# Minibinder against a lipocalin-like domain-containing protein from Bacteroidota

The surface covered here is a mostly greasy patch with charged and polar edges. It is built from strands and loops of the target, plus one short helix. The target is a lipocalin-like domain-containing protein from Bacteroidota, and the sequence used may be one domain of it. The binder is an 81-residue minibinder that reaches this patch mainly through two helices. Both the structures and the binding outcomes on this page are computed; nothing here has been measured in a laboratory.

Target sequence: MKKNTSYWFYCVALLATMLGTSCSKDEESTPEGPTVALSKDDVSGKSGQQVESVVTVTAPGNLKSLTVSKQVNLQNDNTFGTNGTQTVQLSGTEQKTFTYNFTYTQAADEVDKLVGFTFKAVDANGKTAEKVLTVNTAASGAQILATYRWNLKSKLHTTPNPDAETITDCEKDDSFVYNENGTMAVNYGTQACTFDGFNVYKGWTLSADEQVFTQTYESAFDPSKVTVETYKVLSLTKDRLVMEITLDLSVFGPPYTSNETFVYTFDASPK

Starting binder sequence: KVPIYQLIFNKPLVLDLFDKFKENPEAYIEYDEETGKYGVILVDNDKKEAYLLDIFSDKEEAEEFVEAVNKALKNYLEKRK

Structure prediction before any mutation:
Amino acid sequence: MKKNTSYWFYCVALLATMLGTSCSKDEESTPEGPTVALSKDDVSGKSGQQVESVVTVTAPGNLKSLTVSKQVNLQNDNTFGTNGTQTVQLSGTEQKTFTYNFTYTQAADEVDKLVGFTFKAVDANGKTAEKVLTVNTAASGAQILATYRWNLKSKLHTTPNPDAETITDCEKDDSFVYNENGTMAVNYGTQACTFDGFNVYKGWTLSADEQVFTQTYESAFDPSKVTVETYKVLSLTKDRLVMEITLDLSVFGPPYTSNETFVYTFDASPK
Amino acid sequence: KVPIYQLIFNKPLVLDLFDKFKENPEAYIEYDEETGKYGVILVDNDKKEAYLLDIFSDKEEAEEFVEAVNKALKNYLEKRK
């Protein structure tokens, strides 16, 4: 990085009265050093999502290398690339410009950590430039669900009217675990309800937009009878899950209809 | 008072029980003098099989529950036939 041809150079030469011929006689100097620019300096996303930034390098002295190193909480991550560094394959020799589309898939163990990628350009004259991309990783909804035990706290019957709490004493110690592999478990606590254990829970899903949750169970009386419960996710945080289900309760007769809604609330606790 | 919600939240299992008891099913209250509690039992009168649906300390809750069970049972079996 060498920038000696500014007009300030002329101003200094004027004061020294020996400006005279600087502009008319150039001393040979090394080319200006490289520059590195990022299309995004700071990116955010959820665990498992891909983030990107376009790296633009200029090197009047010809680009010799471009490397990427990774830091987590300001410490080098030696598992990245080869011993903490990845060398970018250049497209040829004598390159004065180069563009690299950097992509990175955010990892679950990087949630709430400061992740940085340092891009270092070196030109043929040994001059360097660096730029840092900061990556912020939030937990996905699926990761949140899989991290905690979900303790049932409320079942509000929200239609037709009024909102009524319907959770029973035997349900108040119920908890749910949703595993990353899509399996699940239910713990009925110390007060079992009449039908506890007769739903054989098989698995769960969360949609890509995190708005639709399903869980699936079979009847203990007839494994061929499969039920899929579909919920609208109203809220999902590391502290609380709130979701709504619509049930067809017409079999129970008036006042129950084919379109009865319930809102379930769960509190998170350690798994 | 929400005795029917155990049926509601377990509808698939409840209907499965109704299917298995289909020949002559009925729900009854039985009082247990030793415990002072009221059991609601689904029976198949032809097979002499029984399933305990729930237990209540309050007689009025048991009466509301058995009424809800028998109403649902009747409605379900009529729709199947």

Every target residue named below is numbered above 150, and every binder residue below 80.

In the starting design, helix 1 of the binder does most of the work. Leu7, Ile8 and Leu13 pack on target residues that include Phe195, Phe252 and Tyr256, while Phe9 sits among Lys155, Thr166, Phe262 and Tyr264. Further along the helix, Asp16 and Asp19 form salt bridges with the target's Lys225. Helix 2 adds Lys71, Ala72, Asn75 and Tyr76 around the target's short helix, which holds Val251 and Phe252. The starting design is the first lead, and each variant is compared with the current lead.

## 1. I4T + P12G

The I4T + P12G variant is predicted to be a weaker binder than the current lead, which stays as it is. Both positions are in helix 1. Ile4 packs on the target's Tyr256, and Thr4 still does, though with a smaller greasy surface. Pro12 packs on Thr227, and Gly12, having no side chain, keeps no steady contact. Lost packing probably contributes, but the pair cannot be separated.

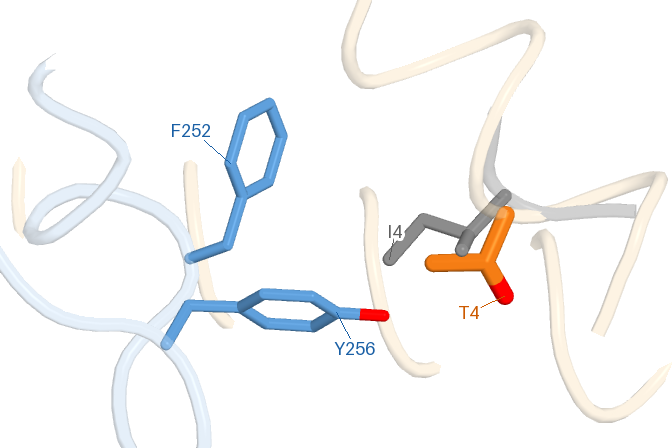
Close-up of I4T, with the old side chain in gray, the new one in orange, and the target's Phe252 and Tyr256 in blue. Each close-up shows one of several predicted models, with close polar atoms joined by dashes; the discussion ignores those that don't recur across predictions.

## 2. N10V + V14K

If N10V + V14K is engineered into the binder, the target is expected to find it a much looser partner, so neither substitution is kept. Asn10 and Val14, both in helix 1, pack on the target's Phe195 in the lead. The variant's modelled placement is too uncertain for its new contacts to be read. Putting a charged lysine beside an aromatic ring in a greasy area is a likely problem, but N10V may matter too.

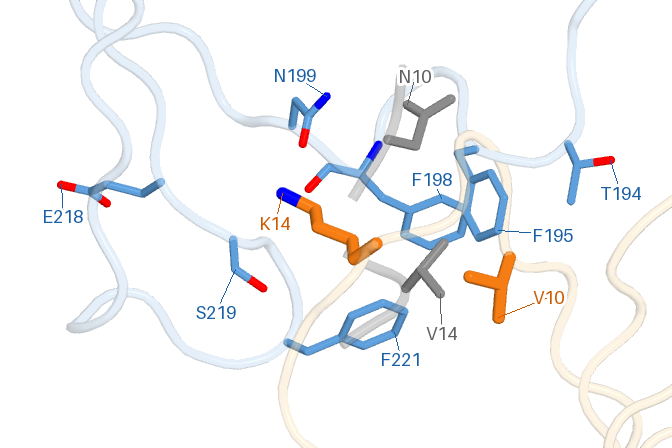
Close-up of N10V and V14K, laid onto the earlier design's pose, near target residues including Phe195, Phe198 and Phe221.

## 3. F9R

One substitution is made in helix 1: F9R. The predicted outcome for binding is a decline, and the lead keeps Phe9. That phenylalanine packs on the target's Lys155, Thr166, Phe262 and Tyr264. Arg9 turns to other partners, forming salt bridges with Glu171, Asp174 and Asp196, but it also brings its positive charge close to Lys155. The new salt bridges apparently do not repay the lost aromatic packing and the added repulsion.

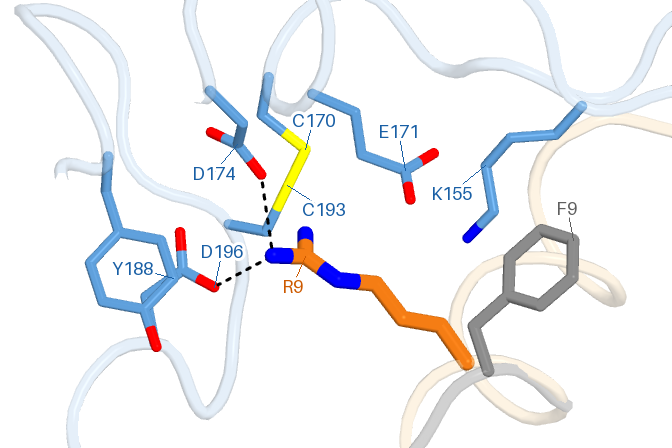
Close-up of F9R, with target residues including Lys155, Glu171, Asp174 and Asp196.

## 4. L7I

The L7I variant is predicted to be a weaker binder than the current lead, and Leu7 stays. In helix 1, Leu7 packs on the target's Phe195 and Phe252; Ile7 keeps only Phe252. Elsewhere, Leu13 loses its contacts with Asn199 and Ser219, and Asn75 loses its hydrogen bond to the backbone of Val251. Isoleucine is just as greasy as leucine, so the difference is probably one of shape rather than polarity.

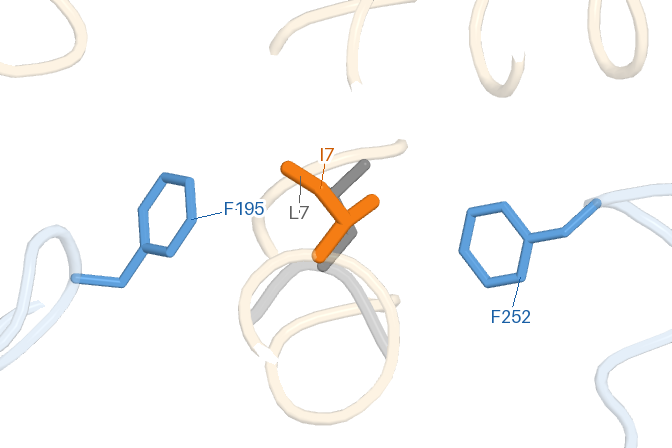
Close-up of L7I beside the target's Phe195 and Phe252.

## 5. K20M + A72Q

With K20M + A72Q engineered in, the target is expected to find the binder a much looser partner, and the lead is unchanged. Lys20, in helix 1, has only a marginal contact with the target's Phe221. Ala72, in helix 2, packs on Phe252. No dependable placement is predicted for the variant, so its contacts cannot be compared. Glutamine is larger and more polar than alanine, which may suit the spot by Phe252 poorly, but the two substitutions are not tested apart.

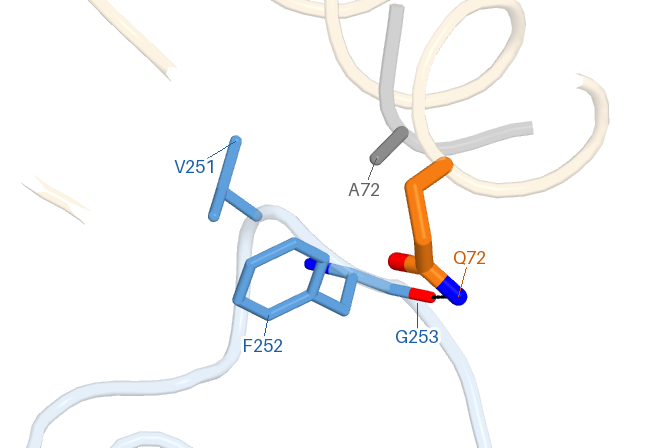
Close-up of A72Q near the target's Val251, Phe252 and Gly253.

## 6. K71Q + Y76V

Two substitutions are made in helix 2: K71Q + Y76V. The predicted outcome for binding is a decline, and neither is carried forward. Lys71 forms a hydrogen bond to the backbone of the target's Pro254; Gln71 loses it and keeps only a faint contact with Phe252. Tyr76 packs on Val251, and the smaller Val76 still does. The lost hydrogen bond is a plausible cause, though Y76V cannot be cleared.

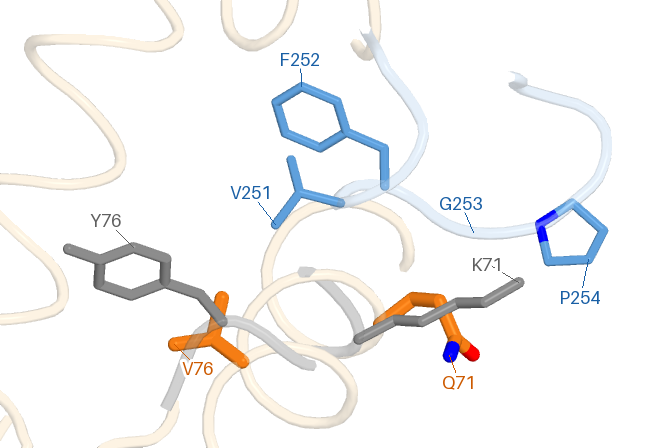
Close-up of K71Q and Y76V, with the target's Val251, Phe252, Gly253 and Pro254.

## 7. F9M

The F9M variant is predicted to be a stronger binder than the current lead, so it becomes the new lead, and Met9 is carried forward. Met9 keeps the packing on the target's Lys155 and Phe262 but gives up Thr166 and Tyr264. In helix 2, Asn75 gains packing on Val251. The contact changes do not clearly explain the gain. Methionine is greasy and flexible, so it may simply fit this spot with less strain than the aromatic ring.

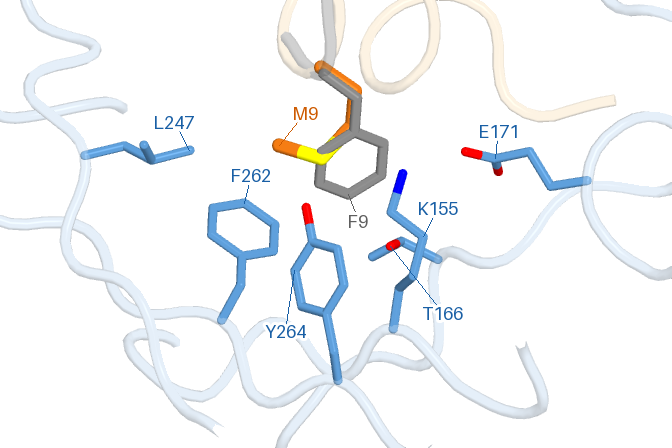
Close-up of F9M among target residues including Lys155, Thr166, Phe262 and Tyr264.

## 8. N10H + A72L

If N10H + A72L is engineered into the new lead, the target is expected to find it a much looser partner; both substitutions are dropped. His10 still packs on the target's Phe195, and Leu72 still packs on Val251 and Phe252, just as Asn10 and Ala72 do. The losses are elsewhere: Tyr51 leaves Phe221 and Lys71 leaves Gly253. Both new side chains are bulkier, so crowding is possible, but the contacts alone do not account for so large a drop.

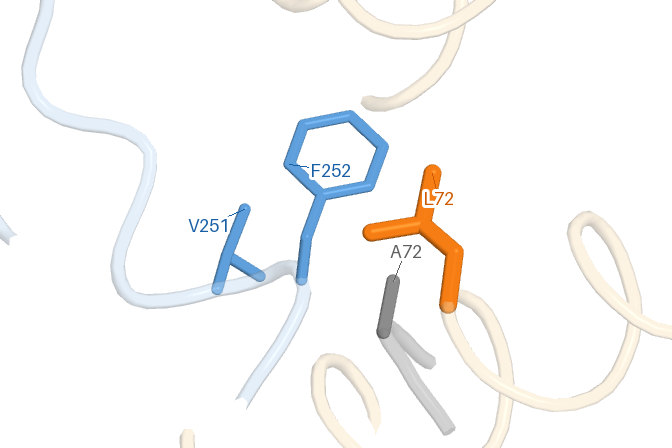
Close-up of A72L against the target's Val251 and Phe252.

## 9. L7K + D16N

Two substitutions are made in helix 1: L7K + D16N. The predicted outcome for binding is a steep decline, and the lead stands. Leu7 packs on the target's Phe252. Asp16 hydrogen-bonds to Ser219 and forms a salt bridge with Lys225, although it also lies near the like-charged Asp222. The variant has no trustworthy modelled placement. Lysine brings charge to a greasy contact and asparagine removes the charge that pairs with Lys225, so either could be costly.

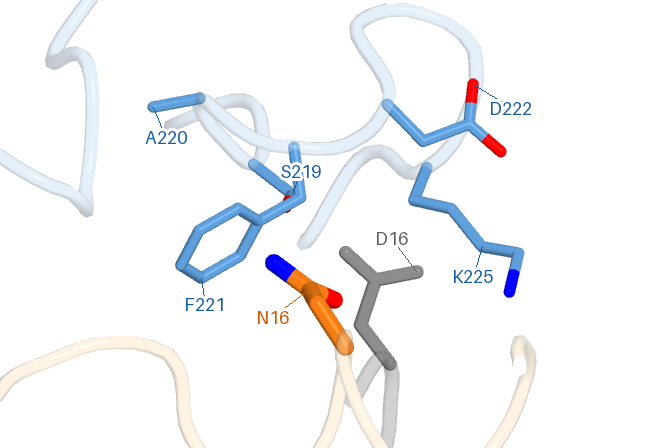
Close-up of D16N, laid onto the earlier design's pose, with target residues including Ser219, Asp222 and Lys225.

## 10. I8F + V14T

The I8F + V14T variant is predicted to be a far weaker binder than the current lead, which keeps Ile8 and Val14. Ile8 packs on the target's Leu249, Phe252 and Tyr256, and Val14 on Phe195. The variant's own contacts cannot be read with confidence. Phenylalanine is greasy but larger than isoleucine, while threonine is more polar than valine; poor fit at either place is possible, and the pair leaves the cause open.

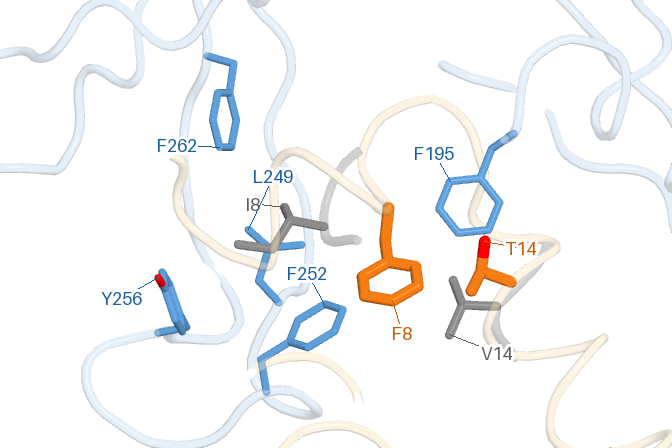
Close-up of I8F and V14T, with target residues including Phe195, Leu249, Phe252 and Tyr256.

## 11. D16L + L17K

Engineer D16L + L17K into helix 1, and the target is expected to find the binder a much looser partner. Neither substitution is kept. Asp16 has its salt bridge with the target's Lys225 and its hydrogen bond to Ser219, while the neighboring Leu17 packs on Phe221. The variant's placement is not reliably predicted. The pair swaps a charged residue and a greasy one, so each position probably loses the chemistry that matched its surroundings.

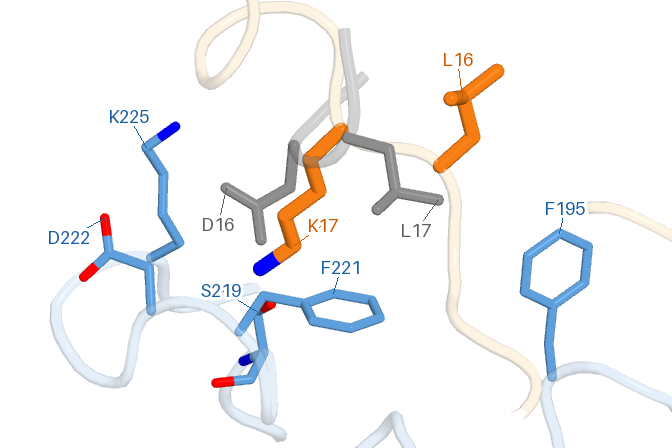
Close-up of D16L and L17K, laid onto the earlier design's pose, with target residues including Ser219, Phe221 and Lys225.

## 12. Q6M

A single substitution is made in helix 1: Q6M. The predicted outcome for binding is a steep decline, and Gln6 stays. Gln6 packs on the target's Thr168 and Cys193, and in the starting design it also hydrogen-bonds to Thr168. Methionine is similar in length but cannot offer that polar group. This may be why it fails, although the variant has no dependable pose to confirm it.

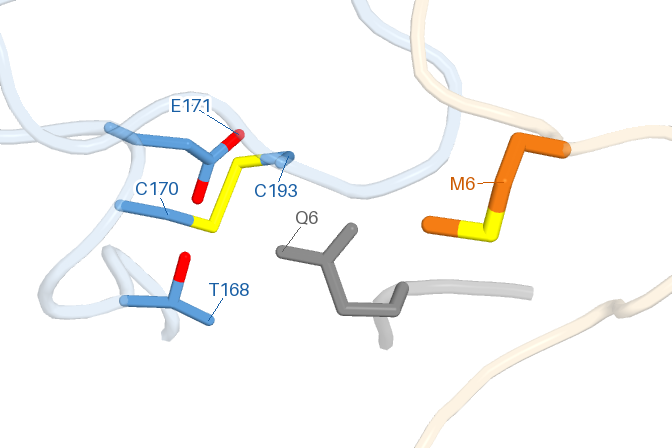
Close-up of Q6M, laid onto the earlier design's pose, near the target's Thr168, Cys170, Glu171 and Cys193.

## 13. N75I

The N75I variant is predicted to be a far weaker binder than the current lead, so Asn75 remains. In helix 2, Asn75 packs on the target's Val251 and makes a hydrogen bond to its backbone. Ile75 keeps the packing but cannot make the hydrogen bond. As this is the only substitution, losing that bond is the likeliest reason for the drop.

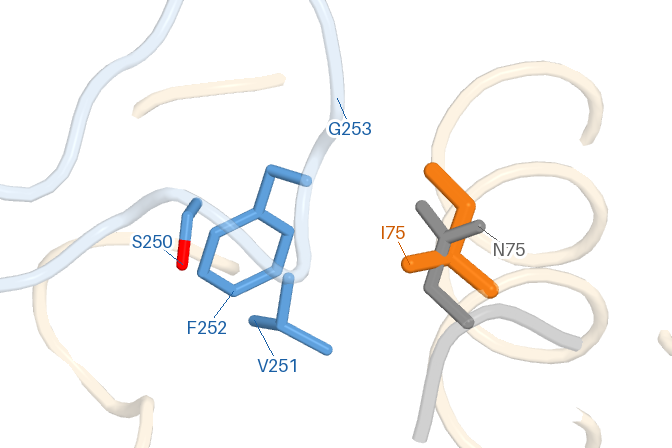
Close-up of N75I beside the target's Ser250, Val251, Phe252 and Gly253.

## 14. M9L + D19K

If M9L + D19K is engineered into the binder, the target is expected to find it a much looser partner, and the lead is unchanged. Met9 packs on the target's Lys155 and Phe262, and Asp19 forms a salt bridge with Lys225. The variant's contacts cannot be read reliably. D19K sets a positive charge where a negative one had faced Lys225, so repulsion is a likely factor. What M9L does alone remains unknown.

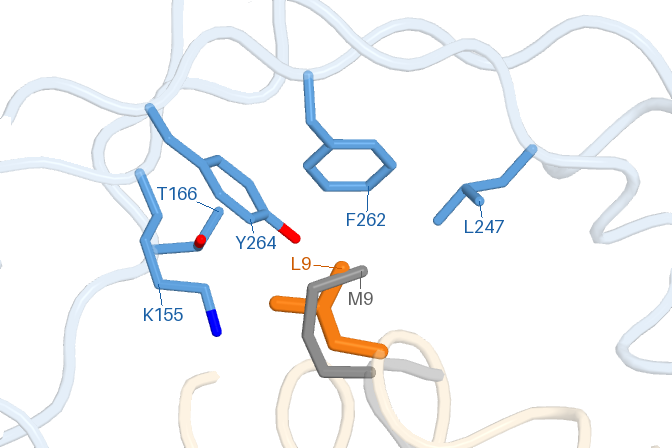
Close-up of M9L, with target residues including Lys155, Leu247, Phe262 and Tyr264.

## 15. I8E

One substitution is made in helix 1: I8E. The predicted outcome for binding is a steep decline, and Ile8 is retained. Ile8 packs on the target's Leu249, Phe252 and Tyr256. Glutamate would bring a negative charge into this largely greasy cluster, which probably explains the result, even though no confident arrangement is modelled for the variant.

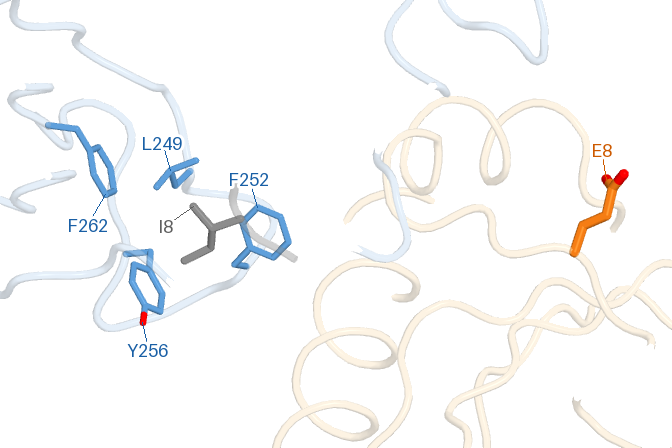
Close-up of I8E, laid onto the earlier design's pose, near the target's Leu249, Phe252, Tyr256 and Phe262.

## 16. L13I + D54N

The L13I + D54N variant is predicted to be a stronger binder than the current lead, and both substitutions are carried forward. In helix 1, Ile13 keeps the packing on the target's Phe195, Phe198 and Phe221 but loses Asn199 and Ser219. In strand 3, Asn54 keeps the hydrogen bond to Thr194 and adds packing on it. Met9 also gains Leu247. Asn54 is uncharged, which may suit polar Thr194, but the gain cannot be assigned to either substitution.

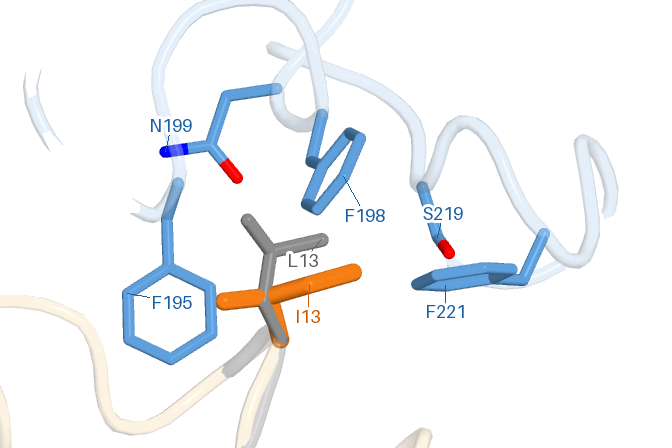
Close-up of L13I among the target's Phe195, Phe198, Asn199, Ser219 and Phe221.

## The final design

This last variant is the overall best. It carries F9M, L13I and D54N, and is predicted to bind far better than the starting design.

Final binder sequence: KVPIYQLIMNKPIVLDLFDKFKENPEAYIEYDEETGKYGVILVDNDKKEAYLLNIFSDKEEAEEFVEAVNKALKNYLEKRK

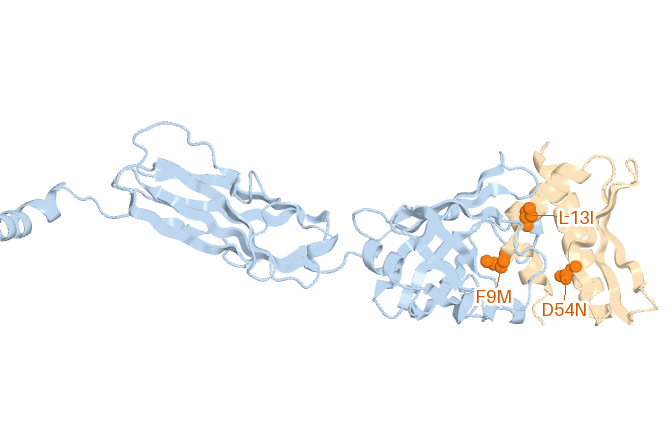
The whole final complex, with the target in pale blue, the binder in pale orange, and the side chains that differ from the start as orange spheres.

## What this target wants from a binder

The predictions favor a greasy face on helix 1. Position 8 needs an uncharged, greasy side chain: glutamate fails there alone, and phenylalanine fails alongside V14T. Position 7 favors leucine over isoleucine, and lysine fares badly there in a pair. At position 9, methionine beats phenylalanine, which in turn beats arginine; leucine is unresolved. Isoleucine is accepted at position 13, at least together with D54N.

The edges need matched polar chemistry. Gln6 and Asn75 each look important on their own, and neither tolerates the greasy replacement tried. Acidic residues at 16 and 19 suit the target's Lys225, though every change there was paired with another. Lys71 is probably worth keeping for its hydrogen bond to Pro254, with the same reservation.

Small Ala72 also looks like the safer choice beside Val251 and Phe252, since both larger replacements sat in failing pairs. Above all, the predictions advise against placing charge in the greasy center or removing the polar groups that serve its rim.